Design review of a nanobody against a Verrucomicrobiales magnesium transporter

Target sequence, possibly a single domain of the transporter: MPSLEAPSDKPYPFVYFITIKNNSNQKVKIFGRKWILTSKDGQKLVVEGEGVVGQFPEILAGEEFNYNSYHVISCDSQVGGAFFGETNNGIPIYTKIPSFELTIPKWA

Starting nanobody sequence: EVQLVESGGGLVQAGGSLGLSCSASGLIDEILEVGWYRQAPGKQREFVARIWTGGITNYADTVKGRFTISRDNAKNTVYLQMNSLKPEDTAVYYCSSLTIDDRTYWGQGTLVTVSS

A model of the two together, with the target as the first chain:
Amino acid sequence: MPSLEAPSDKPYPFVYFITIKNNSNQKVKIFGRKWILTSKDGQKLVVEGEGVVGQFPEILAGEEFNYNSYHVISCDSQVGGAFFGETNNGIPIYTKIPSFELTIPKWA
Amino acid sequence: EVQLVESGGGLVQAGGSLGLSCSASGLIDEILEVGWYRQAPGKQREFVARIWTGGITNYADTVKGRFTISRDNAKNTVYLQMNSLKPEDTAVYYCSSLTIDDRTYWGQGTLVTVSS
């Protein structure tokens, strides 16, 4: 571990804002999500479960669901994920979250 | 990449039960869902059941109430418990997995034969 600021053993929360847009012609219900946070040293943190922020959003055709949440990390991480659910007719769906990077500020 | 290995197939009499297992290895953290499909001779492969990473399950109408899909995360294994089996359930059963990278992986299949 470098002797510089922001050691890897300190928890650091990152807040993120998500928009889930329904581009289909049917109402969809979101059942859950999976997040994969990969640290620079290759360790993975998998965050998964039912629902989104304690809800099972039902999103009308052409509409969207917005929320914010956070992950606590101890070192710089690459983030990916997906949401999954189904249409009114029970057809399964999923949508991939574009990959992005979380960098812990060195002076924080 | 994900590797899937099915086991548990065999011969069973109508009305009986059989449990299938699907062991996953490789990049298992990237799995979004694990499913079972089956293909009877002369027919197209059909969906049987799936379990999403969060635990939500879906079943084909033809197996609802008779089949149960479940997961043991510690063993990276998905199970298909098949009860009240009928001759129409005879097929090669395939395990499948959808990963976060939008790729689908398949096992080699395991034969289930239900005799009348």

The site lay mainly on the target's beta strands. The binder's CDR1 met target Lys34, Val46, Ala82 and Tyr94, its CDR2 reached Phe31, Lys34, Glu48, Phe84 and Pro92, and its CDR3 covered Ile36, Gly81, Ala82 and Tyr94. Numbering runs sequentially along each chain, without an antibody scheme.

All structures and outcomes here came from computation, and no affinity was measured. Each candidate carried one swap in the binder and was compared with the incumbent, the best design up to that point.

The first candidate changed isoleucine 28 to valine in CDR1, where the isoleucine only grazed target Lys34. It ranked level with the incumbent and was not kept. Valine grazed the same lysine, suggesting that the methyl group it lacked had contributed little.

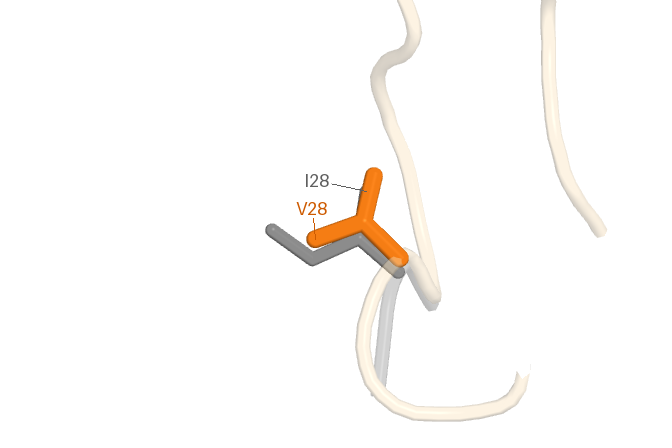
Isoleucine 28 to valine, with the old side chain in gray and the new one in orange; target residues, blue in these close-ups, are too distant to appear here. In every panel, a dashed line is a polar contact in that particular model; some don't hold up in repeat predictions, and the text doesn't count them.

In CDR2, the next swap took glycine 54 to glutamate. The glycine had lightly brushed target Gly49, Glu50 and Phe84. This candidate was predicted to bind much worse and was dropped. It had no reliable modelled placement, though a negative charge beside target Glu50 was a plausible liability.

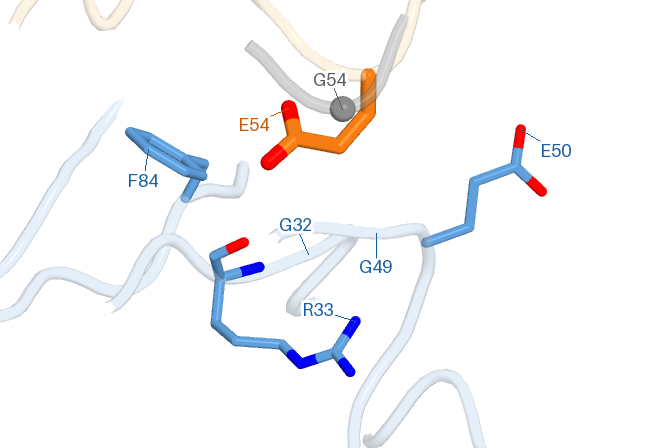
Glycine 54 to glutamate, with target Gly49, Glu50 and Phe84.

Changing isoleucine 100 to glutamine altered a CDR3 residue that rested against target Ile36, Gly81 and Ala82. The candidate ranked far lower and was set aside. Its position on the target was uncertain, but a long side chain ending in a polar amide probably suited this nonpolar patch poorly.

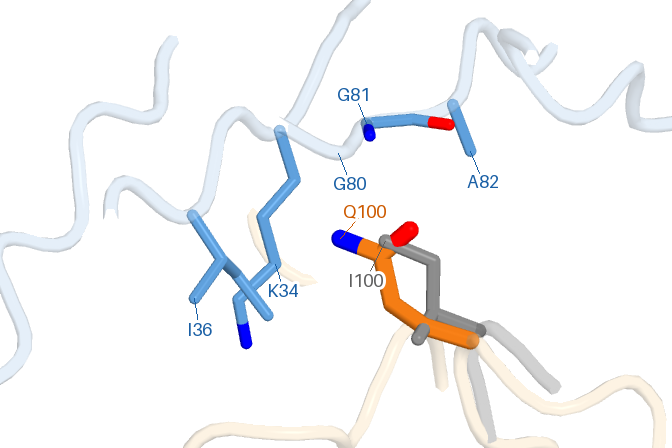
Isoleucine 100 to glutamine, with target Lys34, Ile36, Gly81 and Ala82.

Another candidate changed isoleucine 100 to tyrosine, at the same patch of target Ile36, Gly81 and Ala82. It was predicted to bind worse, so isoleucine stayed. Again no dependable arrangement emerged, and the aromatic ring may have been too bulky for the space.

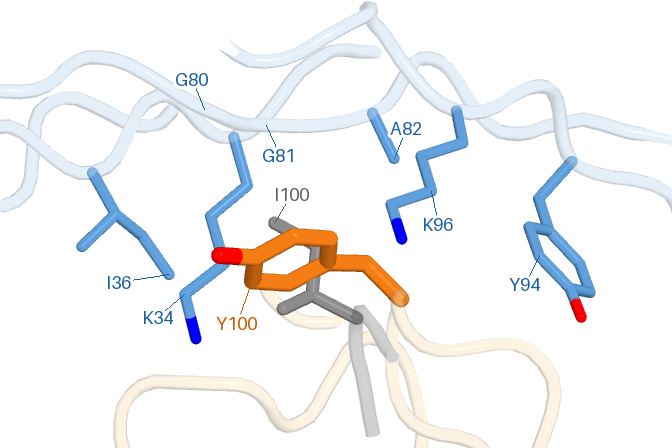
Isoleucine 100 to tyrosine, with target Ile36, Gly81, Ala82, Tyr94 and Lys96.

Glycine 54 to valine revisited the faint contact with target Gly49, Glu50 and Phe84. This candidate ranked higher and became the incumbent. Valine sat firmly against those residues, probably filling space that glycine had left empty without bringing a charge near Glu50.

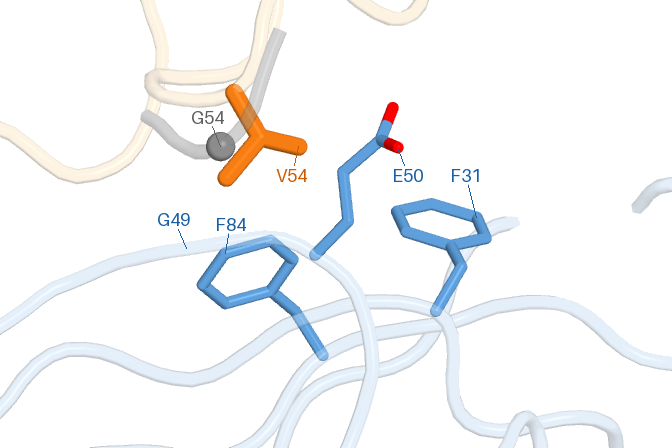
Glycine 54 to valine, with target Phe31, Gly49, Glu50 and Phe84.

Next came isoleucine 100 to threonine. In the new incumbent, the isoleucine lay against target Ile36 and Gly81. Predicted binding was essentially unchanged, and the swap was not adopted. Threonine held on to Gly81 but lost Ile36. Its compact, branched shape may explain why some polarity was tolerated here.

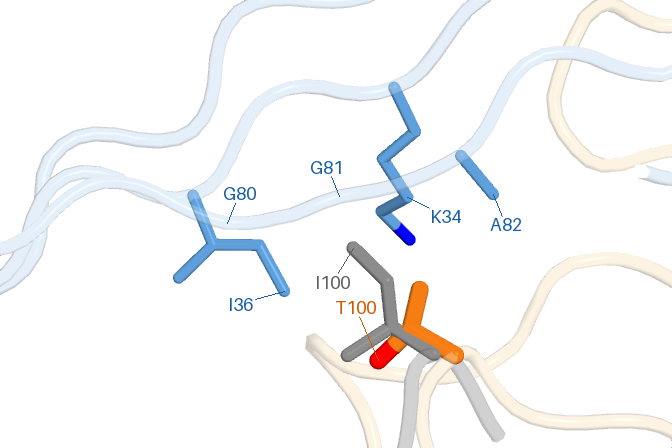
Isoleucine 100 to threonine, with target Ile36, Gly81 and Ala82.

The swap of valine 54 to phenylalanine enlarged the side chain nestled against target Gly49, Glu50 and Phe84. The ranking fell sharply, and valine remained. The complex could not be modelled with confidence. The likeliest reading was that a space suited to valine could not take a ring.

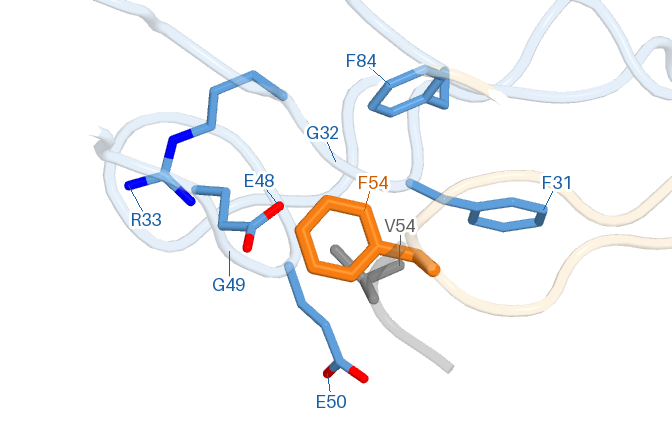
Valine 54 to phenylalanine, with target Phe31, Glu48, Gly49, Glu50 and Phe84.

In CDR1, changing leucine 27 to isoleucine affected a residue that just reached target Lys44. The candidate ranked alongside the incumbent, which stayed. The new residue had no consistent partner, while binder Ile100 gained contact with target Lys34. Position 27 appeared peripheral.

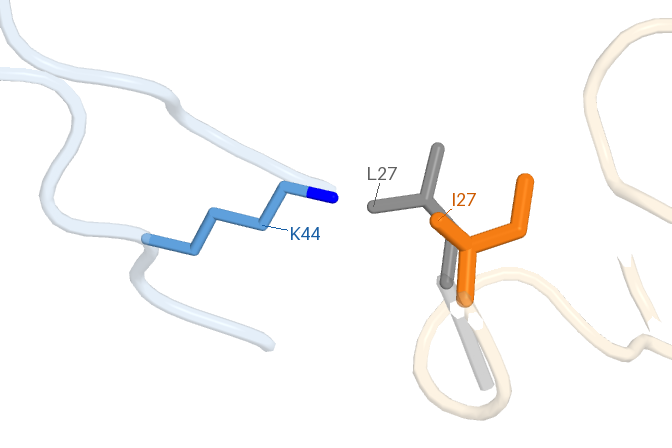
Leucine 27 to isoleucine, with target Lys44.

Asparagine 58 to arginine replaced a CDR2 residue in marginal contact with target Glu86 and Pro92. The candidate was predicted to bind better and took over as incumbent. Arginine lay along target Glu86 and Gly90 and formed a salt bridge with the glutamate. Binder Arg50 also gained a salt bridge to Glu86 and a hydrogen bond to the Gly90 backbone, and binder Trp52 reached target Gly85. The long, positive side chain seemed to consolidate this end of the interface, outweighing the loss of binder Glu30's contact with target Ile36 and its salt bridge to Lys44.

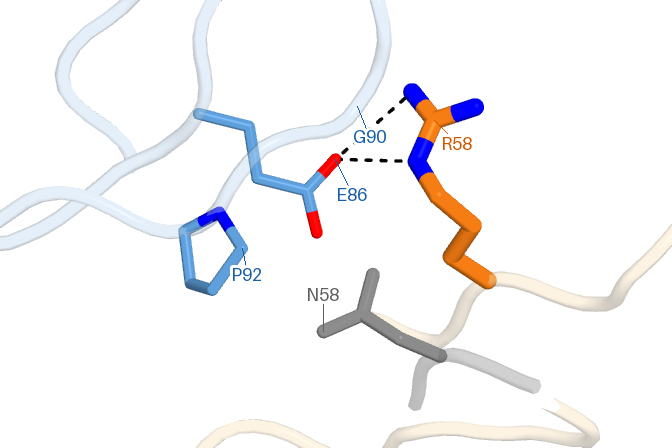
Asparagine 58 to arginine, with target Glu86, Gly90 and Pro92.

The following swap was arginine 50 to threonine. This CDR2 arginine paired with target Glu86, hydrogen bonded to the Gly90 backbone and leaned on Pro92. The candidate ranked lower and was discarded. Threonine made no lasting contact, and binder Trp52 lost target Gly85 and Glu86, including a hydrogen bond to the latter. A short, neutral residue apparently lacked both the reach and the charge.

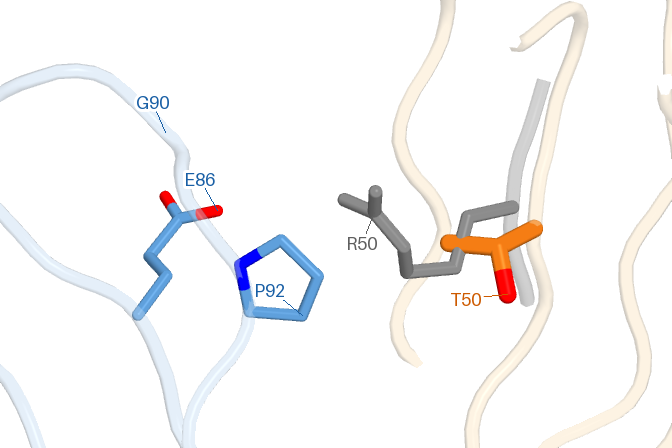
Arginine 50 to threonine, with target Glu86, Gly90 and Pro92.

Isoleucine 100 to leucine reshaped a side chain that by then touched target Lys34, Ile36, Gly81 and Ala82. The ranking hardly moved, so isoleucine was retained. Leucine kept those contacts and added a backbone hydrogen bond to target Lys96, but binder Asp101 lost its salt bridge to that lysine and binder Leu32 lost target Ala82. The gains and losses may have cancelled.

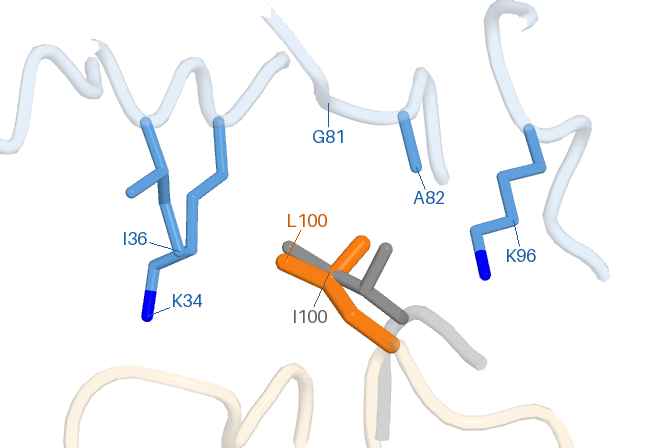
Isoleucine 100 to leucine, with target Lys34, Ile36, Gly81, Ala82 and Lys96.

With arginine 50 to tyrosine, a neutral aromatic residue replaced the one engaging target Glu86, Gly90 and Pro92. Predicted binding was worse, and arginine stayed. Tyrosine hydrogen bonded to Glu86 and the Gly90 backbone and still met Pro92, but it could not form a salt bridge. Binder Trp52 and Arg58 also lost contacts with Glu86. Together with the threonine result, this suggested that reach alone was insufficient and the positive charge mattered.

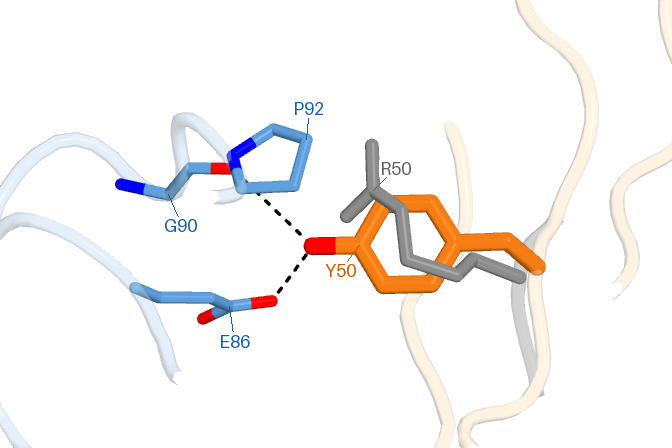
Arginine 50 to tyrosine, with target Glu86, Gly90 and Pro92.

Changing aspartate 29 to glycine removed a CDR1 side chain from a residue that touched target Val46 and made a backbone hydrogen bond to Lys34. The candidate tied roughly with the incumbent and was not carried forward. The hydrogen bond survived, although the Val46 contact disappeared and binder Leu32 lost target Ala82. The aspartate side chain therefore looked dispensable.

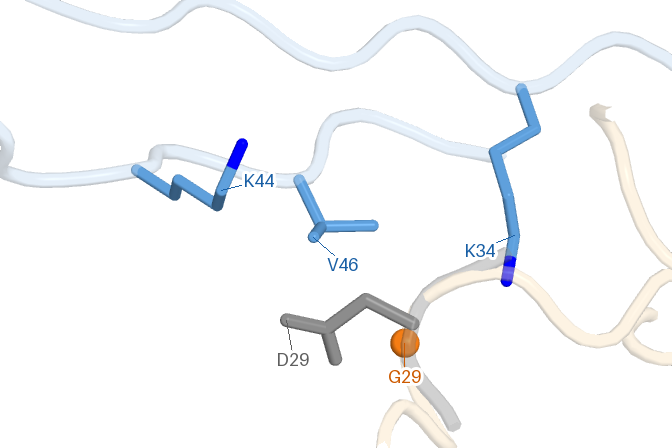
Aspartate 29 to glycine, with target Lys34, Lys44 and Val46.

In CDR3, aspartate 102 to glycine removed a side chain from a residue that lay against target Tyr94 and hydrogen bonded to it. This candidate ranked higher and became the incumbent. Glycine only skimmed Tyr94, and binder Asp101 lost its salt bridge to target Lys96, so the contacts did not explain the gain. Greater loop freedom or a smaller cost of stripping water from a charge were untested possibilities.

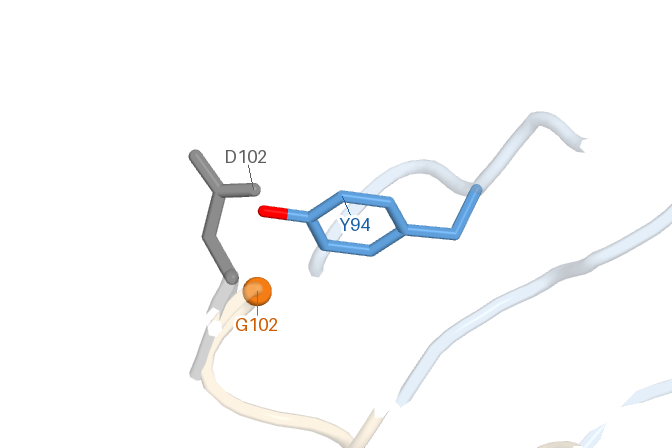
Aspartate 102 to glycine, with target Tyr94.

Isoleucine 28 to valine was then tried on this incumbent, where the isoleucine still only grazed target Lys34. It made no appreciable difference to the ranking and was left out. Valine kept the glancing contact, again consistent with a minor role for this side chain.

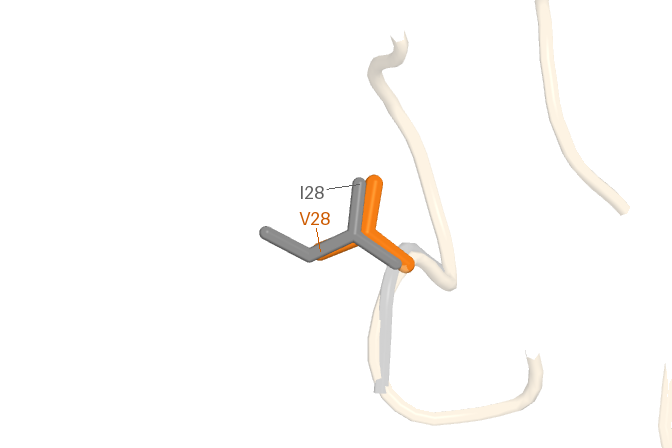
Isoleucine 28 to valine, with no target residue near enough to be drawn.

Glutamate 33 to aspartate shortened a CDR1 residue that had no regular partner on the target. The candidate was predicted to bind about as well, and the incumbent stood. Aspartate found no partner either, so the swap presumably changed little while preserving the charge.

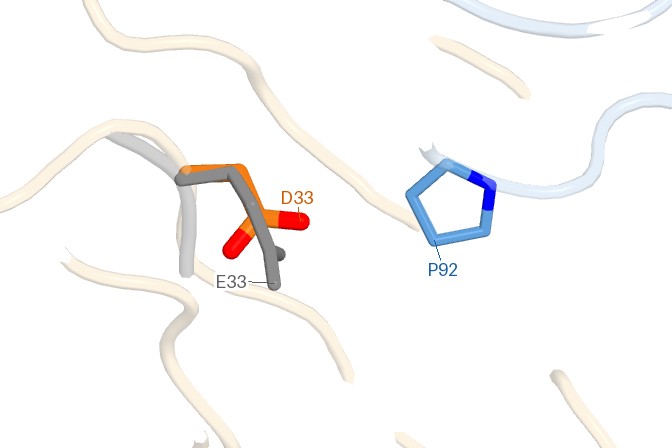
Glutamate 33 to aspartate, with target Pro92.

Valine 54 to glycine took away the side chain seated against target Gly49, Glu50 and Phe84. The candidate ranked much lower and was rejected. Glycine kept only a faint touch on Glu50 and Phe84, while binder Trp52 lost target Gly85 and binder Arg58 lost Gly90. Valine thus seemed to support the neighboring CDR2 contacts as well as its own.

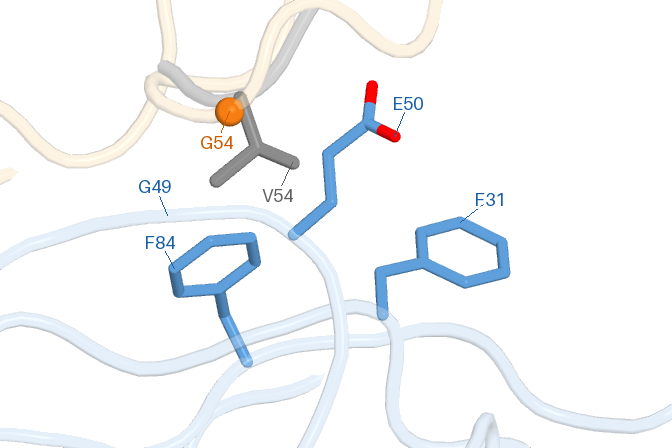
Valine 54 to glycine, with target Phe31, Gly49, Glu50 and Phe84.

Also in CDR2, isoleucine 56 to glycine removed a side chain resting on target Phe31. This candidate was predicted to bind worse, leaving the incumbent in place. Glycine had no persistent contact with the target, which suggested that nonpolar cover for the Phe31 ring was useful.

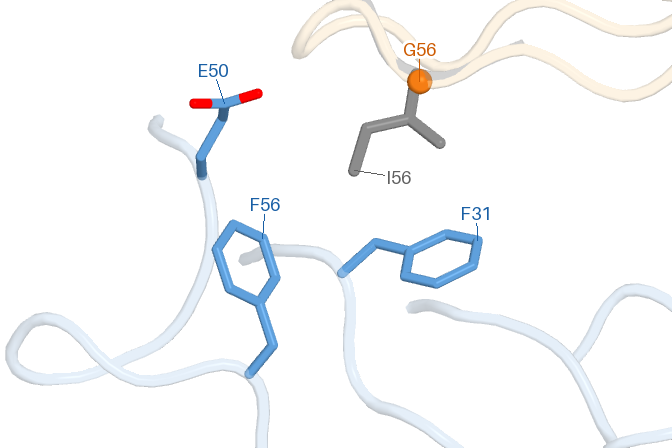
Isoleucine 56 to glycine, with target Phe31, Glu50 and Phe56.

The best design overall combined glycine 54 to valine, asparagine 58 to arginine and aspartate 102 to glycine. It ranked far higher than the starting nanobody, although its modelled interface was only moderately confident.

Final sequence: EVQLVESGGGLVQAGGSLGLSCSASGLIDEILEVGWYRQAPGKQREFVARIWTVGITRYADTVKGRFTISRDNAKNTVYLQMNSLKPEDTAVYYCSSLTIDGRTYWGQGTLVTVSS

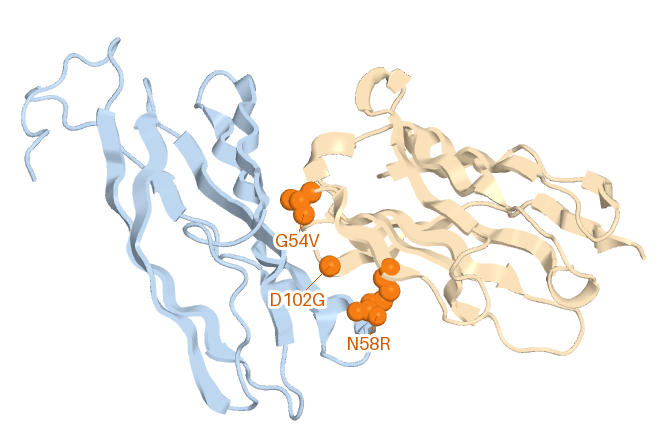
The final complex, with the target in pale blue, the binder in pale orange and the side chains that differ from the start as orange spheres.

For this target, the predictions favored a closely fitted CDR2. Binder position 54 did best with a small nonpolar side chain, valine, against target Gly49, Glu50 and Phe84, and position 56 preferred isoleucine to glycine over target Phe31. Positions 50 and 58 favored long, positive arginines around target Glu86 and Gly90. In CDR3, position 100 accepted isoleucine, leucine or threonine near target Gly81, and position 102 favored glycine over aspartate for reasons that remained unclear.

Other modelled contacts were never tested by a swap. Binder Trp52 spanned target Phe31, Phe84, Gly85, Glu86 and Pro92, and binder Thr53 hydrogen bonded to target Glu48. Binder Leu32 and Leu98 both met target Tyr94, and binder Ile31 shared with Asp29 the backbone hydrogen bonding to target Lys34.

The swaps tried at binder positions 27, 28, 29 and 33 made little difference. The predictions argued against glutamate or phenylalanine at 54, glycine at 54 or 56, glutamine or tyrosine at 100, and giving up the positive charge at 50.